Edits to a minibinder against Flavobacterium endo-arabinase

Target, Flavobacterium endo-arabinase (possibly one domain): MNWKISICLLISLFAMESKAQNSEQENIKKLLEKESATYRSGDSKAHASCWHIQPYSRILVSTTDGNTYDIPPAEMVKISEDNTPRGGSSINTNYKISINGKTAWVSHNEESTAKDGTISYSYEIRLLEKIKKEWKLVGQSIHMYKKK

Starting binder: MEVEFELEKNGKSISVEFKPKSLEEAFKNFEEVEKEFEKFLKELGEDPSLASKIMKSAKKALKKYGGDIDAVRFFAPDITVIFRYKK

Predicted starting complex, target first:
Amino acid sequence: MNWKISICLLISLFAMESKAQNSEQENIKKLLEKESATYRSGDSKAHASCWHIQPYSRILVSTTDGNTYDIPPAEMVKISEDNTPRGGSSINTNYKISINGKTAWVSHNEESTAKDGTISYSYEIRLLEKIKKEWKLVGQSIHMYKKK
Amino acid sequence: MEVEFELEKNGKSISVEFKPKSLEEAFKNFEEVEKEFEKFLKELGEDPSLASKIMKSAKKALKKYGGDIDAVRFFAPDITVIFRYKK
């Protein structure tokens, strides 16, 4: 009699869990978009609020000319008016998101267009932790490449 | 499919969302978004012609990446625009 009812209940619980997972993925994407937007607009307080800086936090950047930079996030959240791009655009594609409880990592592609029209491409990895119901960045790796 | 635009300046924002049945319908809806953005920009004392520039950039991005796009961000001095396309 009732194992079919149990199957329907399991399907409903499974659908609710899938919906919650999609919501967390969207929250993570919005956090990453806010972080990029506030950096480019020069809103230092809002930009810094996207980070939860930890002793293990770092930003690694590999540039197309072969240089590698190890930027502590404390330097990235201190945006001066002189150093913000204040223009341009970016396009994010190919999001891949892995969430495990209160930790997550994301990979994505980015096409960035500077204010002067210069286009750059990167593969990015973002490391996140959930703090008091909000996702925050704890690390980032940026691997710039030339599109042939 | 869902399409969302957000425009923000100085803590004030406008968000326009619609659920087109096709990509072609989404492009038609961009005209309505442009008008809403023009109105919002005028209220802020900004150049409303920026709205046309934003829509042109969003269409170009969709034509280049199609359904593989998750977000496009557009920045002008002190103005942030985010366009999202969810399949």

All structures and binding changes here are computational predictions, not measurements.

The first mutant is p.Ile69Leu, in a binder loop where Ile69 rests on target Ile91. Predicted affinity rises sharply, making this the running best. Leu69 only grazes target Ile91, Asn92 and Thr93, but the pose shifts and binder Asp68 gains a backbone hydrogen bond with target Asn94. Leucine probably helps by letting the loop settle differently.

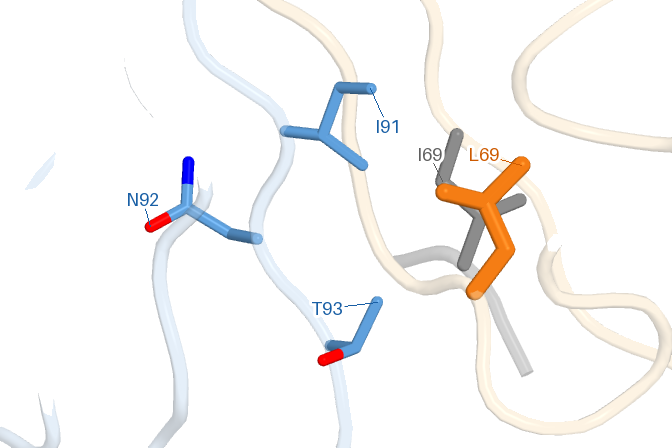
p.Ile69Leu beside target Ile91, Asn92 and Thr93, with the old side chain gray, the new one orange and target residues blue. Here and below, any dashes link polar atoms that lie close in one sampled model; a bond that most other predictions lack is treated as absent in the text.

Next is p.Tyr65Phe + p.Ala71Pro. Tyr65 lies against target Ile91 and Thr93 and hydrogen-bonds to Glu111, while Ala71 pairs its backbone with target Asn92. The mutant scores far below the running best, with no reliable pose. Phenylalanine lacks the hydroxyl and proline the backbone NH, so either could break an anchoring bond.

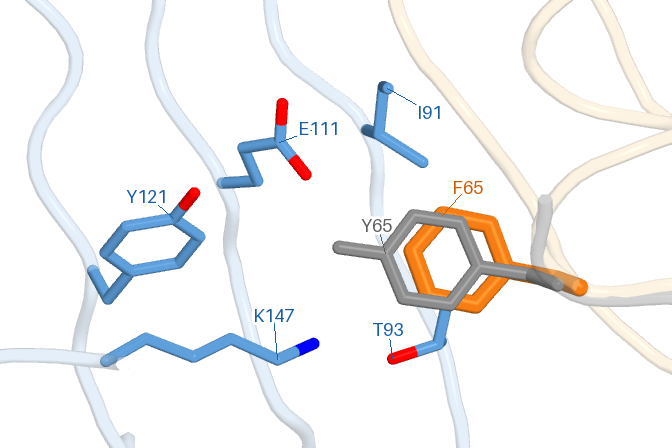
p.Tyr65Phe overlaid on the earlier pose, with target Ile91, Thr93 and Glu111.

In p.Lys64Glu + p.Asp70His, the old lysine forms a salt bridge with target Glu111, and the aspartate hydrogen-bonds to the backbone of target Asn94 and Tyr95. Predicted affinity falls steeply. Glu64 pairs with target Lys147 but faces the like-charged Glu111, and His70 loses the aspartate's bonds to that backbone. Either change could be responsible.

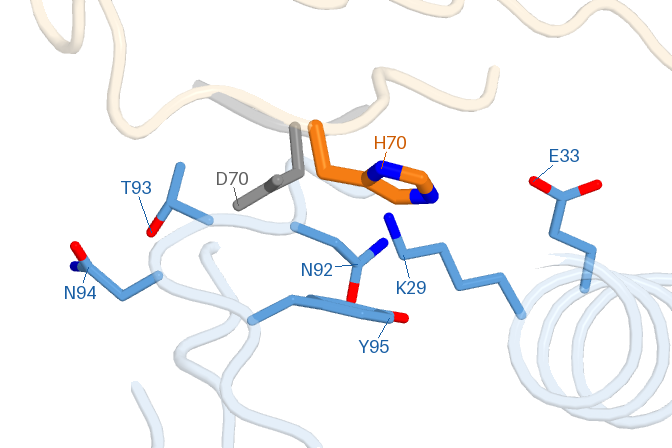
p.Asp70His near target Lys29, Asn92, Asn94 and Tyr95.

The mutant p.Asp68Glu + p.Arg73Asn alters a loop residue bonded to target Asn94 and a strand residue lying against target Glu33 and Ser36. It scores above the running best and replaces it. Glu68 keeps the same contacts, Asn73 hydrogen-bonds to target Glu33, and the pose shifts. A shorter residue at 73 may let the strand seat better, though the edits are not separated.

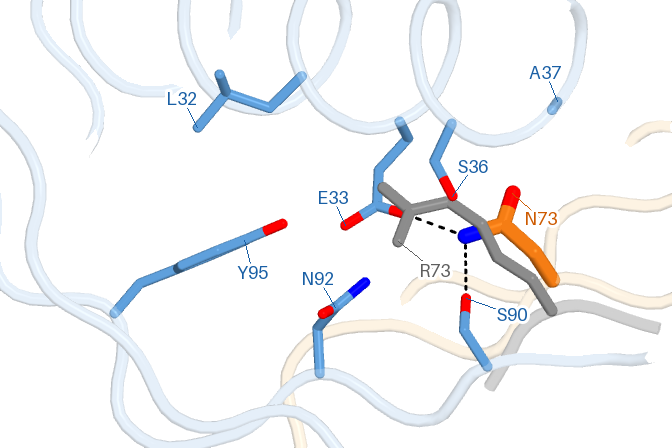
p.Arg73Asn with target Glu33, Ser36, Ala37 and Ser90.

With p.Tyr65Arg + p.Arg84Phe, the tyrosine on target Ile91, Thr93 and Glu111 changes along with an arginine that skims target Lys30. The result is a large fall in predicted affinity. Arg65 forms a salt bridge with target Glu111 but leaves Ile91 and sits near the positive Lys147; Phe84 meets target Lys30 and Glu33. Charge may be a poor substitute for the ring's packing at 65.

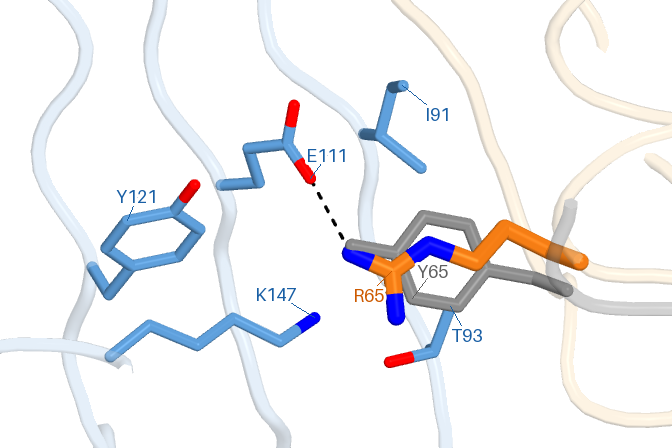
p.Tyr65Arg among target Ile91, Thr93, Glu111 and Lys147.

Next comes p.Phe74Met + p.Lys86Arg. Phe74 brushes target Gly88 and Ser89, and Lys86 pairs with target Glu26. Predicted affinity rises, and both edits are kept. Met74 makes similarly light contact, while binder Arg86 bridges target Glu26 and Glu33, and binder Arg84 regains a salt bridge with Glu33. These bridges may be incidental, since a subtle effect of methionine on the strand could also explain the gain.

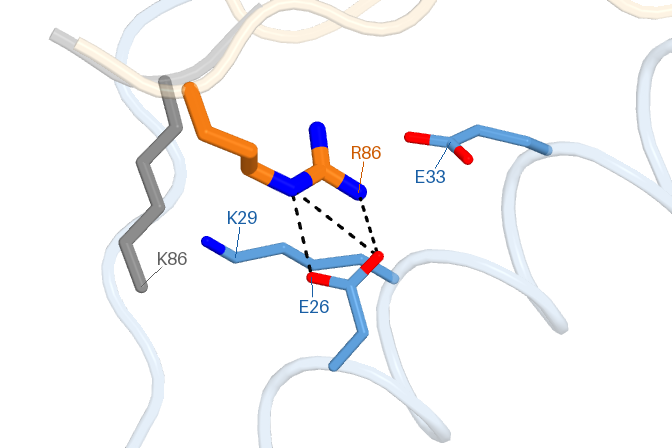
p.Lys86Arg facing target Glu26, Lys29 and Glu33.

Both residues replaced in p.Ala61Pro + p.Val72Ile sit against target Ile91. This mutant scores well below the running best. Both new side chains still touch Ile91, so the contacts do not explain the large drop. Proline may disturb the binder's second helix, or isoleucine may crowd a snug site.

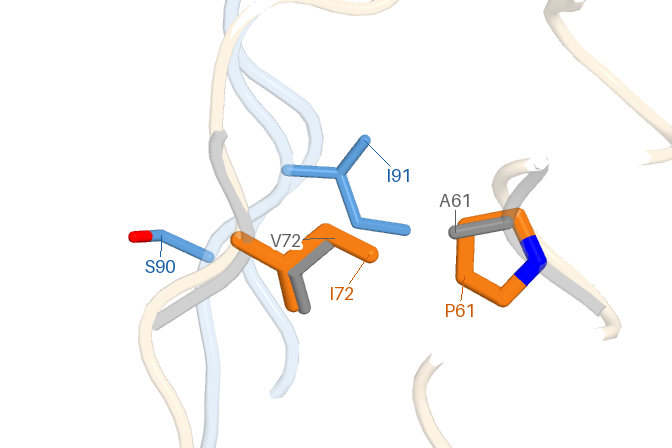
p.Ala61Pro and p.Val72Ile around target Ser90 and Ile91.

The pair p.Ala61Phe + p.Ala71Gln enlarges two alanines, one touching target Ile91, the other touching target Glu33 and backbone-paired with Asn92. Predicted affinity falls sharply, and no dependable pose emerges. One or both sites probably lack room for a larger side chain.

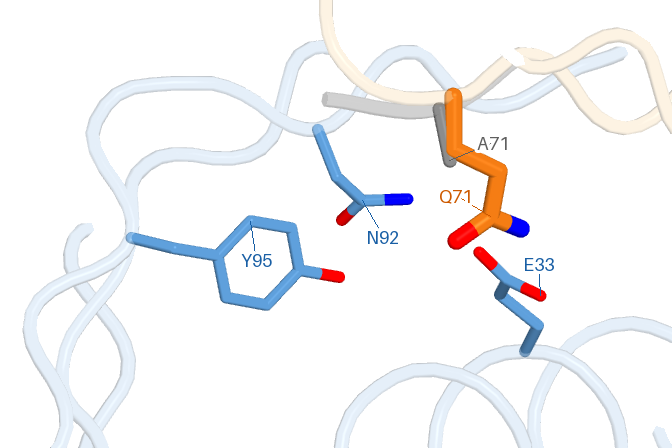
p.Ala71Gln with target Glu33, Asn92 and Tyr95.

In p.Phe75Gln + p.Pro77Gly, the phenylalanine covers target Arg40, Ser41, Arg86 and Gly87 and pairs its backbone with Gly88; the proline has no steady contact. The mutant scores above the running best and takes its place. Gln75 retains those contacts, Gly77 grazes target Arg86, and binder Asn73 now hydrogen-bonds to target Arg40. Shedding a bulky ring on this polar patch may help, as may a more flexible loop.

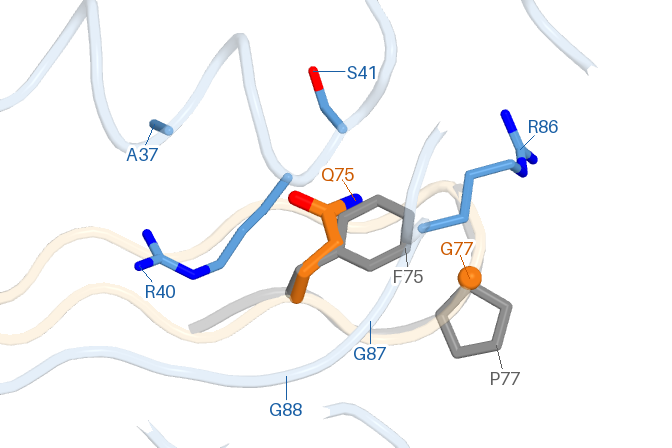
p.Phe75Gln and p.Pro77Gly near target Arg40, Ser41, Arg86 and Gly88.

The edits p.Lys64Leu + p.Glu68Leu replace the salt-bridge partner of target Glu111 and the loop residue bonded to target Asn94. Predicted affinity falls a long way, and the binder's placement becomes uncertain. Leucine cannot pair with Glu111, and a hydrophobic residue may also suit the polar surroundings of 68 poorly.

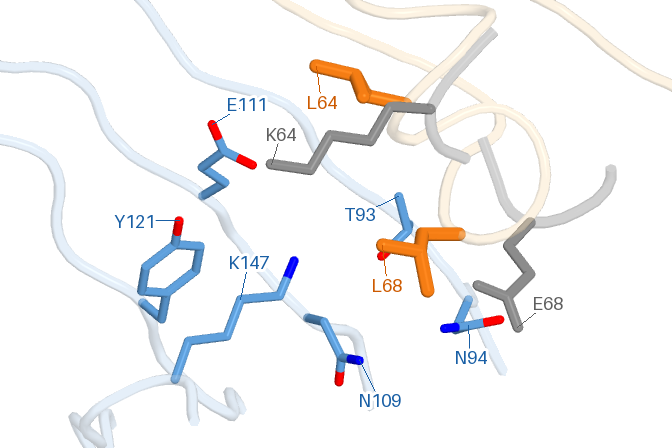
p.Lys64Leu and p.Glu68Leu overlaid on the earlier pose, with target Asn94, Glu111 and Lys147.

Next, p.Asn73Phe + p.Gln75Phe changes an asparagine hydrogen-bonded to target Arg40 and a glutamine lying over target Arg40, Ser41, Arg86 and Gly87. It scores far below the running best. Backbone pairing survives, but Phe73 lies against target Glu33 and Asn92 without the bond to Arg40, and binder Asp78 loses its salt bridge to target Arg86. The rings are probably too bulky together here.

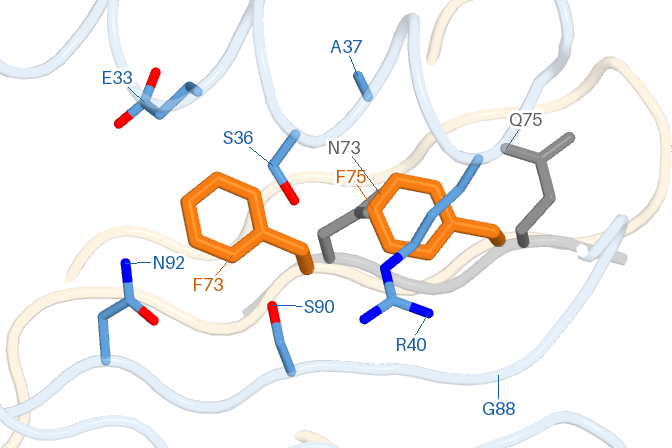
p.Asn73Phe and p.Gln75Phe with target Glu33, Ala37, Arg40 and Asn92.

In p.Lys64His + p.Glu68Tyr, the old residues contact target Glu111 and Asn94, respectively. A steep fall in predicted affinity follows. His64 loses the salt bridge and only skims target Lys147, while Tyr68 keeps the backbone bond to Asn94 but not the packing. Every mutant so far that removes the positive charge at 64 fares badly, suggesting it matters, though each carries a second edit.

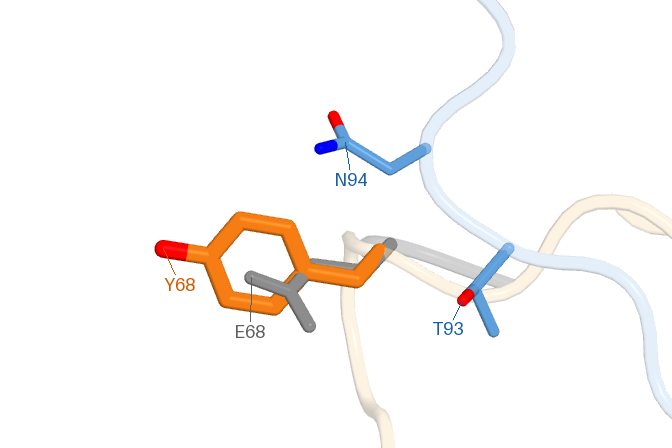
p.Glu68Tyr beside target Thr93 and Asn94.

The mutant p.Glu2Lys + p.Gln75Gly changes a glutamate with no lasting target contact and the glutamine over target Arg40, Ser41, Arg86 and Gly87. Predicted affinity rises, giving a new running best. Lys2 makes no steady contact either, and Gly75 keeps only the backbone bond to target Gly88. Binder Asn73 trades its bond to target Arg40 for one to Ser90 and nestles against Glu33 and Ser36. Removing the side chain may let the strand lie closer, although a charge effect from Lys2 remains possible.

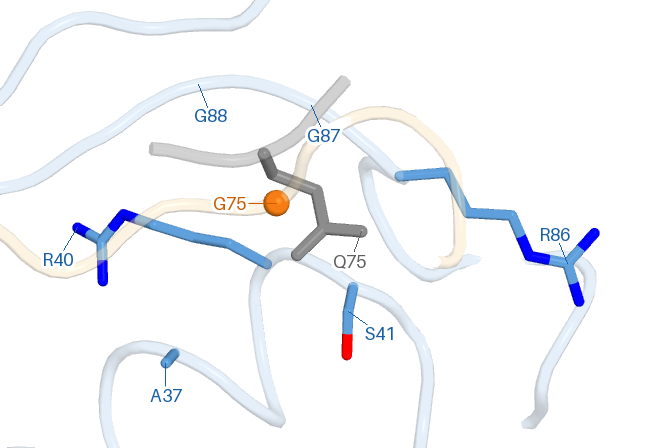
p.Gln75Gly with target Arg40, Ser41, Arg86, Gly87 and Gly88.

The single edit p.Arg86Asp reverses a binder charge that bridges target Glu26 and Glu33 and lies near target Lys29. Predicted affinity is essentially unchanged, so the arginine stays. Asp86 loses the bridges and sits near the like-charged Glu26. These bridges evidently add little overall, perhaps because water competes for them and Lys29 repels the arginine.

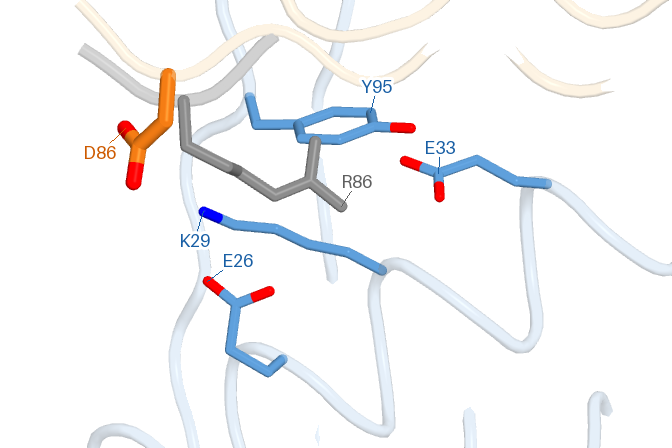
Binder edit p.Arg86Asp facing target Glu26, Lys29 and Glu33.

In p.Lys64Arg + p.Val81Glu, the lysine pairs with target Glu111 and the valine only brushes target Ala37. The mutant scores about level with the running best and is not kept. Arg64 preserves the salt bridge, though near target Lys147, and Glu81 remains peripheral. Either positive side chain appears to serve at 64.

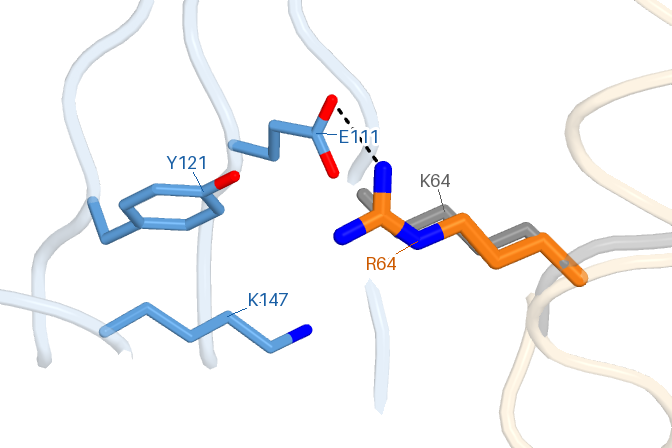
p.Lys64Arg with target Glu111, Tyr121 and Lys147.

The pair p.Glu68Pro + p.Ala71Val alters residues whose backbones bond to target Asn94 and Asn92, respectively, with the alanine also touching target Glu33. Predicted affinity falls heavily, and no trustworthy pose is found. Proline may distort the loop or block its backbone bonding, and branched valine may not fit where alanine does.

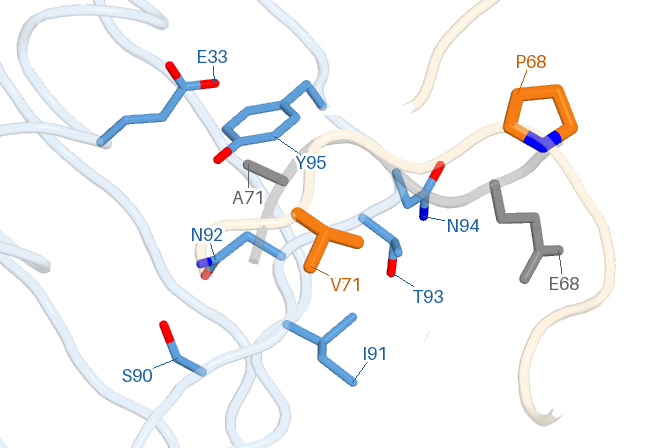
p.Glu68Pro and p.Ala71Val with target Glu33, Asn92 and Asn94.

With p.Gly75Thr + p.Asp78Ser, the glycine pairs with target Gly88 and the aspartate lightly touches target Ser41 and Arg86. This scores below the running best. Thr75 adds contact with target Arg40 and Gly87, but Ser78 has no steady partner, and binder Asn73 loses its packing on target Glu33 and Ala37 and its side-chain bond to Ser90. A side chain at 75 may prop the strand away, though the lost charge at 78 could contribute.

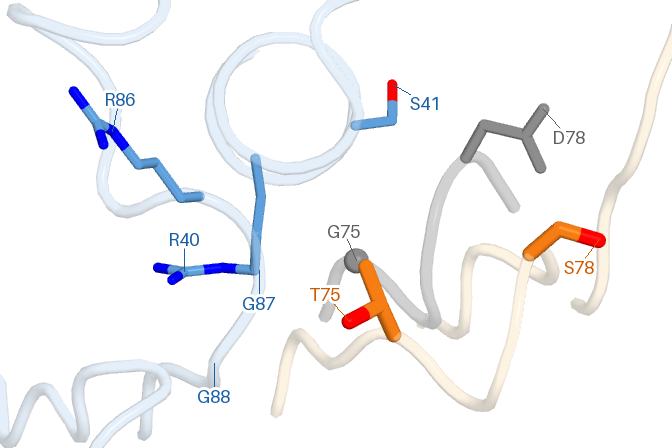
p.Gly75Thr and p.Asp78Ser near target Arg40, Ser41, Arg86 and Gly88.

The edit p.Asn73Ser shortens a residue that touches target Glu33, Ser36 and Ala37 and hydrogen-bonds to Ser90. Predicted affinity holds about steady, and Asn73 is retained. Ser73 keeps the backbone pairing and the contacts with Ser36 and Ala37, and bonds to the backbone of target Glu33. Either small polar residue seems to fit.

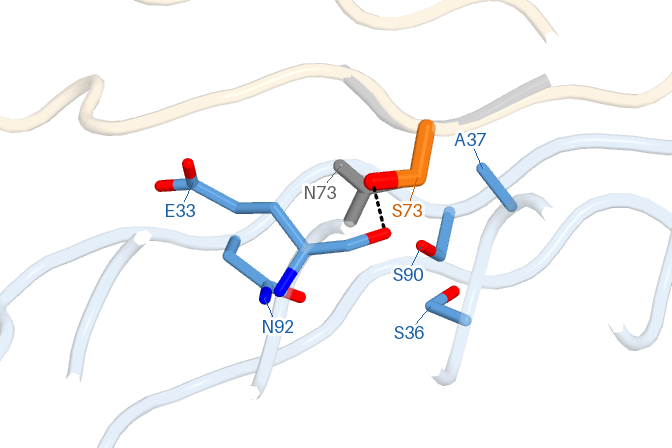
p.Asn73Ser among target Glu33, Ser36, Ala37 and Ser90.

The overall best carries p.Glu2Lys + p.Asp68Glu + p.Ile69Leu + p.Arg73Asn + p.Phe74Met + p.Phe75Gly + p.Pro77Gly + p.Lys86Arg. It scores far above the starting binder, and its interface is predicted with confidence.

Final binder: MKVEFELEKNGKSISVEFKPKSLEEAFKNFEEVEKEFEKFLKELGEDPSLASKIMKSAKKALKKYGGELDAVNMGAGDITVIFRYRK

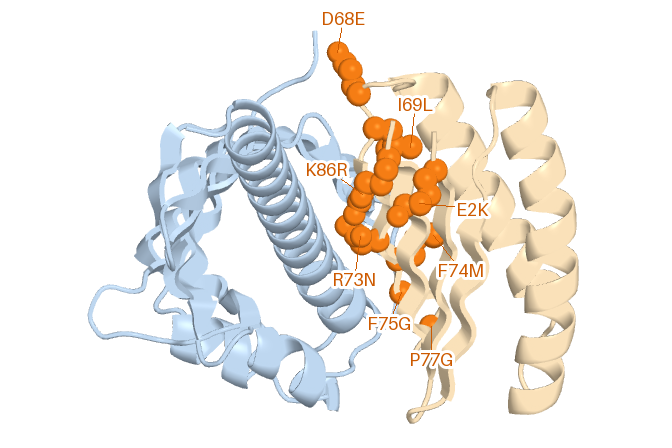
The final complex, with the target pale blue, the binder pale orange and side chains that differ from the start as orange spheres.

The predictions favor a binder whose loop and third strand, from 68 to 75, pair backbone to backbone with target Gly88, Ser90, Asn92 and Asn94. Along this stretch they prefer an acidic residue at 68, leucine at 69, aspartate at 70 to bond the target backbone, alanine at 71, a small polar residue at 73 and glycine at 75. Binder Ala61, Tyr65 and Val72 enclose target Ile91, while the Tyr65 hydroxyl and lysine or arginine at 64 engage target Glu111. Binder Thr80, Ile82 and Arg84 lie along the target helix, but the charge at binder position 86 matters little.

The modelled results argue against proline at 61, 68 or 71, added bulk at 61, 71, 73 or 75, replacing Tyr65, and losing the positive charge at 64. Most of these preferences rest on paired edits, so individual contributions are inferred. Overall, the predictions favor close backbone pairing, with side chains small enough to allow it.